# Refining a nanobody against a metal-dependent phosphohydrolase

The target was a metal-dependent phosphohydrolase from Pseudomonadota. Its modelled binding site was a mostly helical surface, with hydrophobic residues bordered by charged ones. All structures here were generated by computer, and every effect on binding was predicted from them rather than measured.

Target sequence: MKKGMTIAALAGLLLGTAPAAHAQAASGWRERLETFAHDHFRHPAWGWQHSRRDYDLARTLARSDGVALDDDVLFAAAFIHDIAAFAPWEDKDPSHDHSDVGADKLGPVLLGLGFPAGKIEQVRTATRTHMFYRQASSPEAIYLHDADALDWLGALGVARILATVEHGNPPPSPADPDAEPDLPHALATIERNLAQVPPGIQSPSARIRAAALVEEARGLLTRIRSEANGAL

Starting nanobody: DVQLVESGGGLVQAGGSLRLSCAASGFNIGLDTTYWGRQAPGKGREWVSGIQQGNGDIAYASSVKGRFTISRDNAKNTLYLQMNNLKPEDTALYYCAKLSIEPGGAEQYWGQGTQVTVSS

In silico complex, binder last:
């Protein structure tokens, strides 16, 4: 019986021994949001583990640039930004961008989890601009945006795209709608991302990291193609 | 079993006011997080304002802050939205809702909505 097993752990209640324990007024909402994300955002490419990576990387990038962030806003934004990819928050109308849908639907969720009500608008703004093709303007929004973009690059970005091929992602080309998703399609999508994602990156430290990650991913693509053509 | 019934919508000139009511049944409005949302023609649903369960903390979308006031009457099990200084862009179907979050699922309950139309 594995249903409901995510409820039982009390180990997180020992947070009072951590150096950050002084933020006791809001401590419960972080655990509730993490549990919520673990329970509802399950996907190999944009699930709760992706959210955790975005949070950690955004903090690292901002620290490297000497930029102070509101950690409450960043944590909430990182864990909630892909909410519109999951039922029941998804909107299947293709004219509605998931970043806008998520921003429009996350307020009640954060409020219900006990997130500070006065900070919800900052999280909505960060969510609305999190995609690489959008322009972020607050510090928390910029570093989430850039961390999210970087997570598409490098070896991990390659792995993320490949992990979704069985689910029809990338979808067949409009030029050949009967084509099935396959390795050449996935590799072409990776190449497209390597060209399209880096120009959207806004922060200095993320731009530097993007250059190295793109080089790494191109090297990996060369090796994959060599092996696919019969090389060892 | 859960029901939410909105009322108080109508046609109003820009700068005017309306008060929306949401009669709830099947749950205690003071013990759950409840909110108002709206949907304008051709757009997705938009969060407007909510009241957190327990302490009653209130949040507003920036587009309505300072003009709209959410409140509840626990004895009547009713949620309200006072809308002042209405603008044509406030034209939408307004609905009240609750979100229940539990292990293994999340459920949203919605009313049918009440139409607000703001003429210039």
């Amino acid at each position: 019986m594995k249903k409901g097993m995510t409820i039982a752990a009390l180990a997180g209640l020992l947070l009072g021994t951590a150096p950050a324990a002084h933020a006791q007024a809001a401590s419960g909402w972080r655990e509730r949001l993490e549990t919520f994300a673990h329970d509802h955002f399950r996907h190999p490419a944009w699930g709760w583990q992706h959210s955790r990576r975005d949070y950690d990387l955004a903090r690292t990038l901002a620290r490297s640039d000497g930029v102070a962030l509101d950690d409450d806003v960043l944590f909430a934004a990182a864990f909630i930004h892909d909410i519109a990819a999951f039922a029941p928050w998804e909107d299947k109308d293709p004219s509605h961008d998931h970043s806008d849908v998520g921003a429009d639907k996350l307020g009640p969720v954060l409020l219900g989890l006990g997130f500070p009500a006065g900070k919800i608008e900052q999280v909505r703004t960060a969510t609305r601009t999190h995609m690489f093709y959008r322009q972020a303007s607050s510090p928390e929004a910029i570093y989430l945006h850039d961390a999210d973009a970087l997570d598409w690059l490098g070896a991990l970005g390659v792995a993320r795209i490949l992990a979704t091929v069985e689910h029809g992602n990338p979808p067949p080309s409009p030029a050949d709608p009967d084509a099935e998703p396959d390795l050449p399609h996935a590799l072409a999508t990776i190449e497209r991302n390597l060209a399209q994602v880096p120009p959207g990156i806004q922060s200095p430290s993320a731009r530097i990291r993007a250059a190295a990650l793109v080089e790494e991913a191109r090297g990996l693509l060369t090796r994959i193609r060599s092996e696919a053509n019969g090389a060892l | 079993d859960v029901q939410l019934v909105e009322s108080g919508g109508g046609l109003v000139q820009a700068g005017g006011s309306l008060r929306l009511s949401c009669a709830a049944s099947g749950f205690n409005i003071g013990l759950d997080t409840t909110y108002w949302g709206r949907q304008a023609p051709g757009k997705g649903r938009e969060w407007v304002s909510g009241i957190q369960q327990g302490n009653g903390d209130i949040a507003y979308a920036s587009s309505v802050k300072g003009r709209f006031t959410i409140s509840r009457d626990n004895a009547k099990n009713t949620l309200y939205l006072q809308m002042n200084n209405l603008k044509p862009e406030d034209t939408a179907l307004y609905y009240c809702a609750k979100l229940s979050i539990e292990p293994g699922g999340a459920e949203q309950y919605w009313g049918q909505g009440t139409q607000v139309t703001v003429s210039s």

Numbering runs sequentially along each chain, without an antibody scheme, and all substitutions were in the nanobody.

At the start, nanobody T33, Y35, Q52 and L99 gathered around target P108, V109, L111 and G112. In CDR3, I101 lay against target F36 and L113, and A106 against target W89. Framework residues W47 and S62 formed hydrogen bonds with target D104 and E121, respectively. This design was the first lead.

## CDR3 and the CDR2 backbone contact

The first mutant, G104→Y in CDR3, decreased predicted affinity. The glycine had no consistent target contact, and the mutant could not be placed reliably on the target. The loop may have accommodated an aromatic ring poorly.

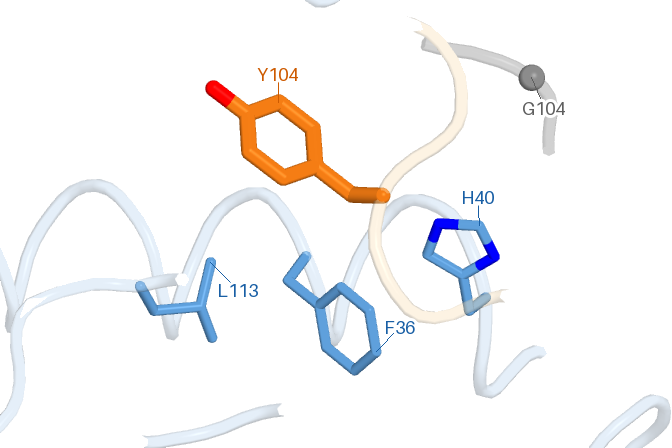
G104→Y overlaid on the lead's pose, with the old residue gray, the new one orange, and target F36, H40 and L113 blue. These views use one predicted model apiece and draw its polar contacts as dashes; the text follows the consensus of the predictions, so the two can differ.

Predicted affinity also fell with Q52→R in CDR2. Glutamine had touched target L111 and G114 and hydrogen-bonded to the L111 backbone. Arginine gave no dependable binding geometry, perhaps because a longer, charged side chain suited this uncharged spot less well.

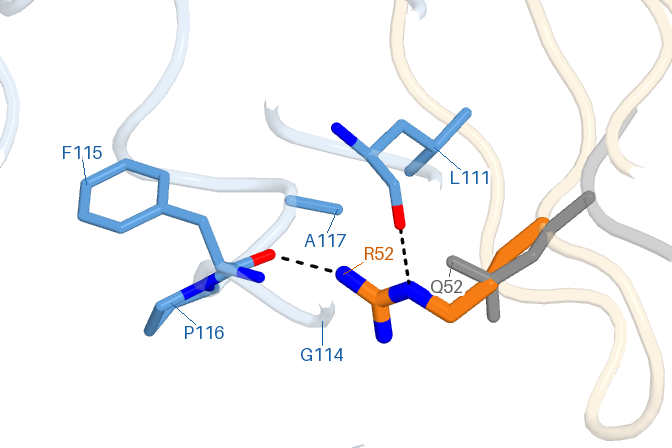
Q52→R beside target L111, G114 and F115.

Pairing Q52→K with I101→V lowered predicted affinity too. Lysine replaced the hydrogen-bonding glutamine, while valine shortened the side chain facing target F36 and L113. The modelled complex was uncertain, and neither substitution could be blamed alone.

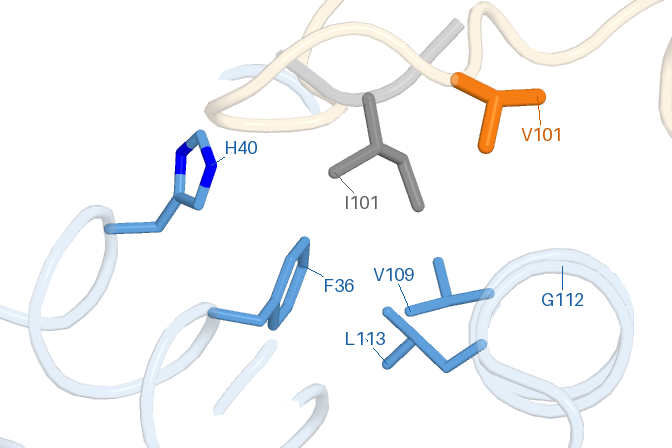
I101→V overlaid on the lead's pose near target F36, V109 and L113.

Q108→E, in CDR3, produced a large increase in predicted affinity and became the current lead. Glutamine had only grazed target P88 and W89, and glutamate made no persistent contact, so direct contacts did not explain the gain. Elsewhere, nanobody W47 lost contact with target I120, and nanobody R45 approached the similarly positive target K105. An added negative charge might have eased that repulsion.

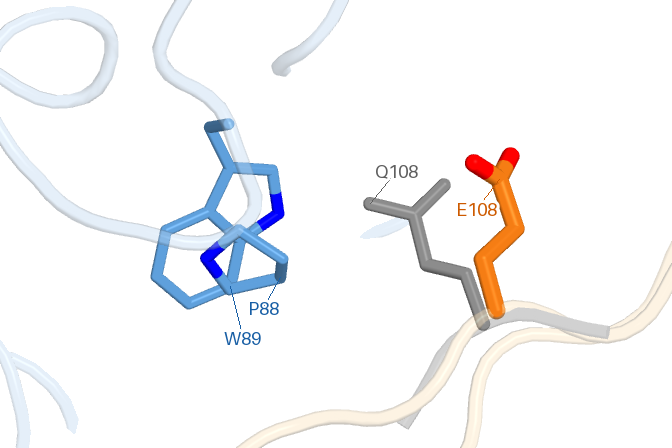
Q108→E near target P88 and W89.

## The loops around the hydrophobic patch

With E108 carried forward, G50→D plus I101→A sharply decreased predicted affinity. G50 in CDR2 had brushed target L111, while I101 rested on target F36 and V109. No reliable arrangement emerged. Placing a charge beside leucine and removing hydrophobic surface were both plausible costs.

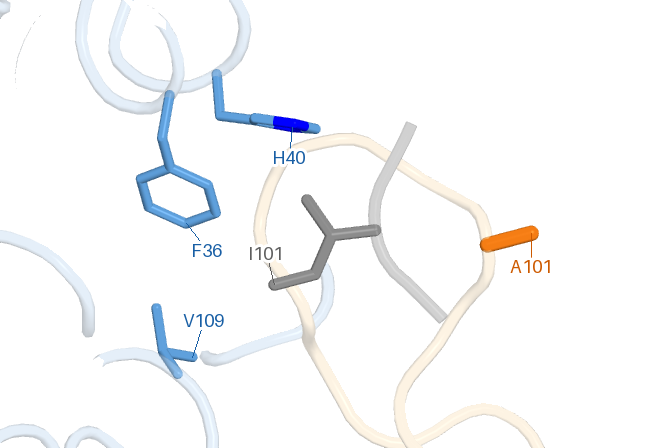
I101→A overlaid on the lead's pose beside target F36, H40 and V109.

The next mutant combined T33→H and A59→V, and predicted affinity dropped steeply. T33 in CDR1 had met target L111 and G112, and A59 in CDR2 had met target A117. Either larger side chain could have crowded these contacts, though the mutant's placement was too uncertain to tell.

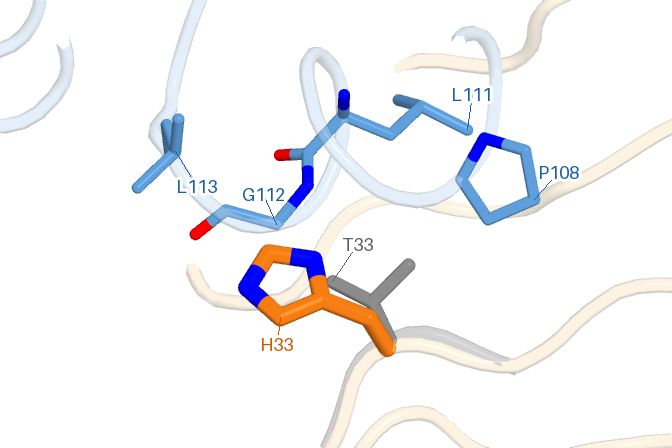
T33→H overlaid on the lead's pose near target P108, L111 and G112.

Y35→V with G105→Q brought a large decrease in predicted affinity. The CDR1 tyrosine had lain against target P108, and G105 in CDR3 had skimmed target H40. Aromatic rings often pack well on proline, and glycine permits unusual backbone turns, so either loss might explain why no convincing complex was found.

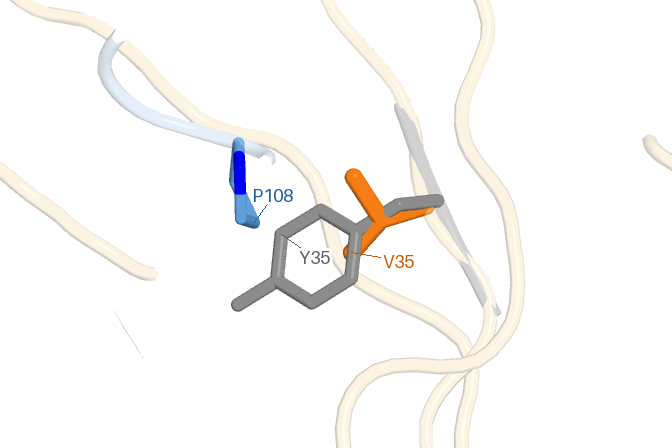
Y35→V overlaid on the lead's pose at target P108.

Together, I101→L and G104→N increased predicted affinity, and both entered the current lead. Residue 101 kept its contact with target F36 and exchanged target V109 for L113. Residue 104 lost its faint contacts with target D39 and H40, while nanobody Q53 gained a hydrogen bond to the target G112 backbone. The repacking or the new bond may have helped, but the two substitutions' effects could not be separated.

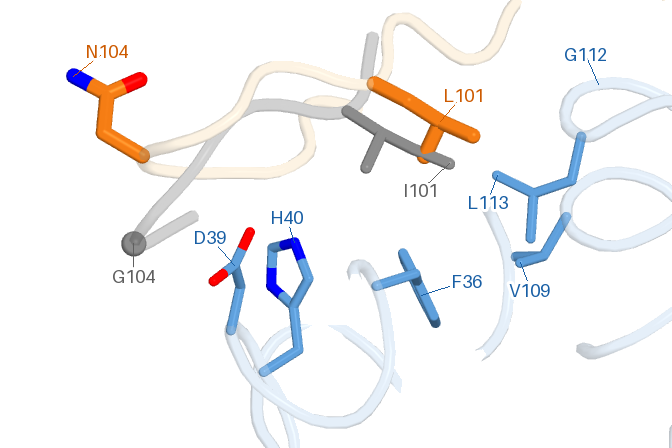
I101→L and G104→N near target F36, D39, H40 and L113.

Predicted affinity decreased greatly when T33→N was combined with I51→T. Residue 33 still reached target G112 but lost L111, which residue 51 in CDR2 only grazed before and after. Nanobody Q52 gained a hydrogen bond to the target F115 backbone, while Q53 lost its bond to target G112. Both substitutions removed nonpolar surface near a target leucine, a possible cause.

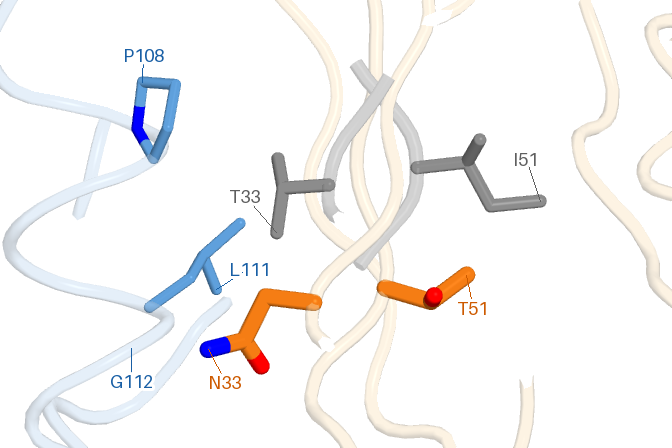
T33→N and I51→T beside target P108, L111 and G112.

## CDR2 and CDR3 across the helical face

Q52→N paired with E102→Y caused a steep fall in predicted affinity. Residue 52 lost its hydrogen bond and packing with target L111, and residue 102 in CDR3 lost a glancing contact with target H40. The nanobody shifted on the target, and its Q53 bond to target G112 disappeared. Either substitution could have prompted the move.

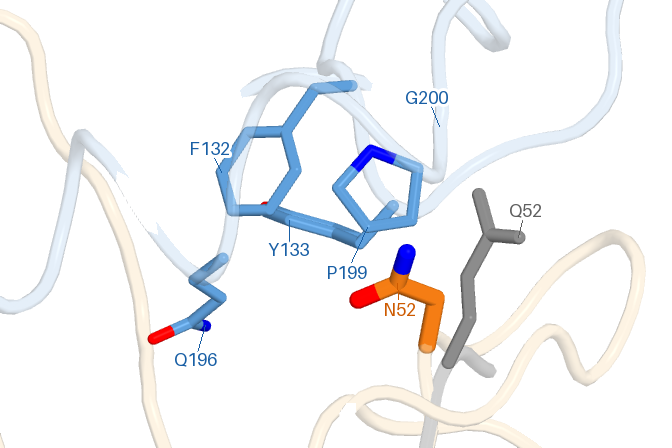
Q52→N, with the lead overlaid on the mutant's pose, near target F132, Y133 and Q196.

For Q52→K with L101→V, predicted affinity was far below the current lead's. The replaced residues had engaged target L111 on one side and target F36 and L113 on the other. As in the starting background, this lysine and valine pair gave no trustworthy complex.

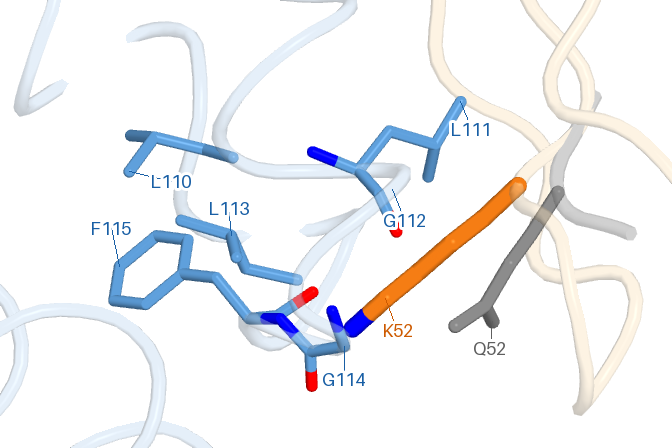
Q52→K overlaid on the lead's pose near target L111, G112 and G114.

A59→I and L99→I together decreased predicted affinity markedly. Alanine had sat against target A117, and the CDR3 leucine against target P108 and V109. The mutant's position was unresolved, but extra bulk at 59 or branching nearer the backbone at 99 could have spoiled the fit.

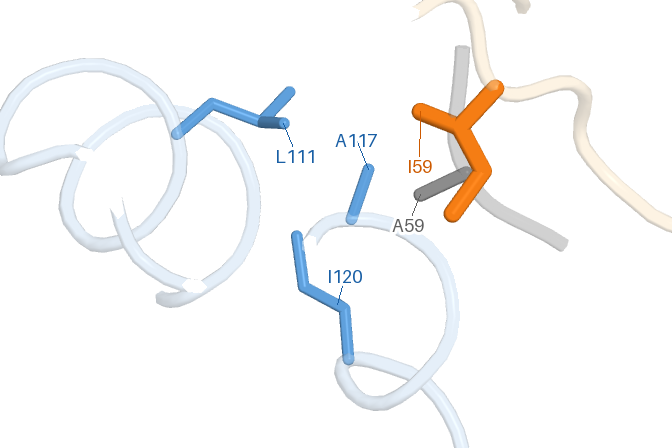
A59→I beside target L111, A117 and I120.

The adjacent substitutions I51→N and Q52→Y led to a large loss of predicted affinity. Both original residues had faced target L111, I51 loosely and Q52 through packing and a hydrogen bond. A rigid ring may have been unable to reproduce that bond, although no dependable geometry was available to check.

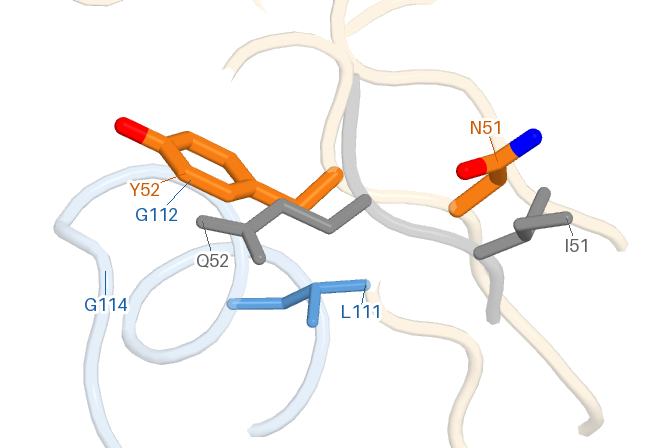
Q52→Y and I51→N near target L111, G112 and G114.

Combining Q52→F with G105→T also reduced predicted affinity greatly. Phenylalanine has no side-chain donor for the target L111 backbone, and threonine would restrict the loop near target H40. The complex was again uncertain, leaving both explanations open.

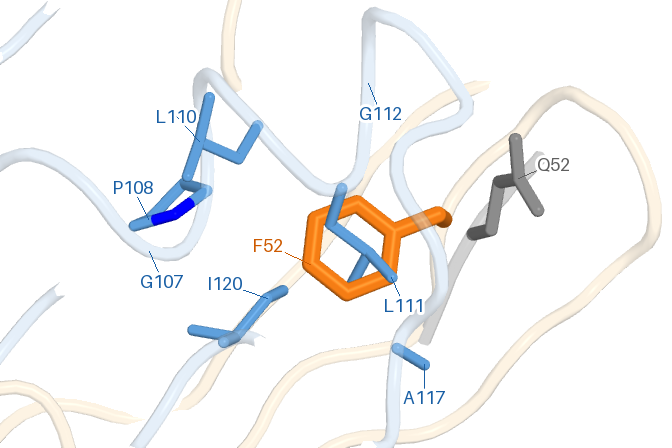
Q52→F overlaid on the lead's pose near target P108, L111 and G112.

With Q52→N and L101→I, predicted affinity increased, making this mutant the current lead. Asparagine preserved both the packing and the backbone hydrogen bond with target L111. The restored isoleucine touched target F36 and H40 instead of F36 and L113, and nanobody A59 left target A117. Neither substitution was tested alone, but the contrast with the E102→Y pairing showed that a substitution from an unfavorable pair could still belong in a favorable one.

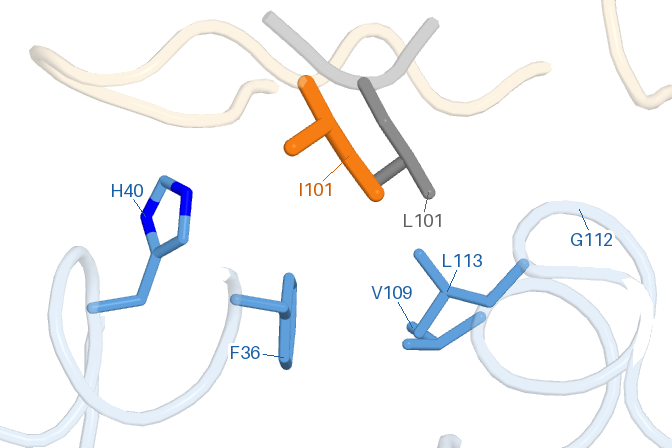
L101→I beside target F36, H40 and L113.

## CDR1 beside proline and leucine

On its own, T33→V raised predicted affinity and was kept. In the current lead, threonine had contacted target P108, whereas valine reached both P108 and L111. Valine has nearly the same shape, with a methyl in place of the hydroxyl, which probably suited this nonpolar surface. That reading also fitted the decreases in mutants carrying polar histidine or asparagine here.

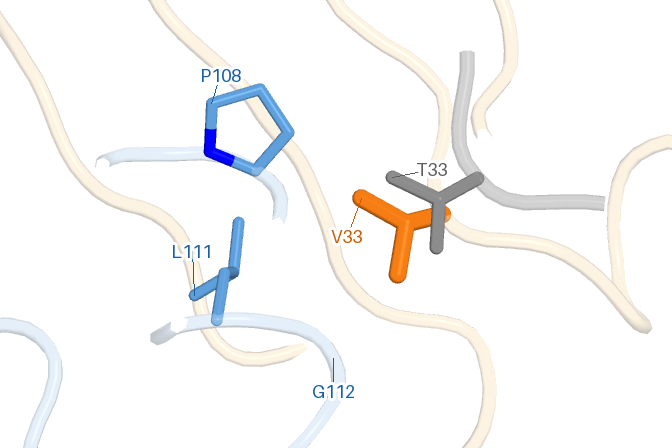
T33→V near target P108, L111 and G112.

## The whole interface

This mutant was the best design overall, with predicted affinity far above the start. It carried T33→V, Q52→N, G104→N and Q108→E, with position 101 back at isoleucine.

Final nanobody: DVQLVESGGGLVQAGGSLRLSCAASGFNIGLDVTYWGRQAPGKGREWVSGINQGNGDIAYASSVKGRFTISRDNAKNTLYLQMNNLKPEDTALYYCAKLSIEPNGAEEYWGQGTQVTVSS

Its interface was modelled with confidence. Nanobody E108 now formed a salt bridge with target K105, a contact not seen when the glutamate was introduced, and the backbone of nanobody E102 hydrogen-bonded to target H40.

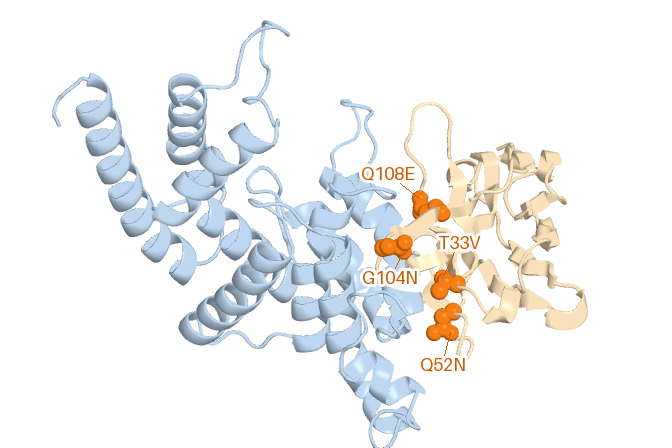
The final complex, with the target pale blue, the nanobody pale orange, and side chains that differ from the start as orange spheres.

The predictions favored a binder that covered target P108, V109 and L111 with closely fitting side chains: compact valine at 33, aromatics at 35 and 47, and leucine at 99. At binder position 101, isoleucine or leucine suited target F36. Around this core, they favored amides at binder positions 52 and 53 for the target L111 and G112 backbone, serine at 62 for target E121, and glutamate at 108 near target K105.

They disfavored arginine at binder position 52 and tyrosine at 104. Paired substitutions argued more tentatively against lysine or aromatics at 52, histidine or asparagine at 33, greater polarity at 50 and 51, added bulk at 59 and 105, and smaller side chains at 35 and 101.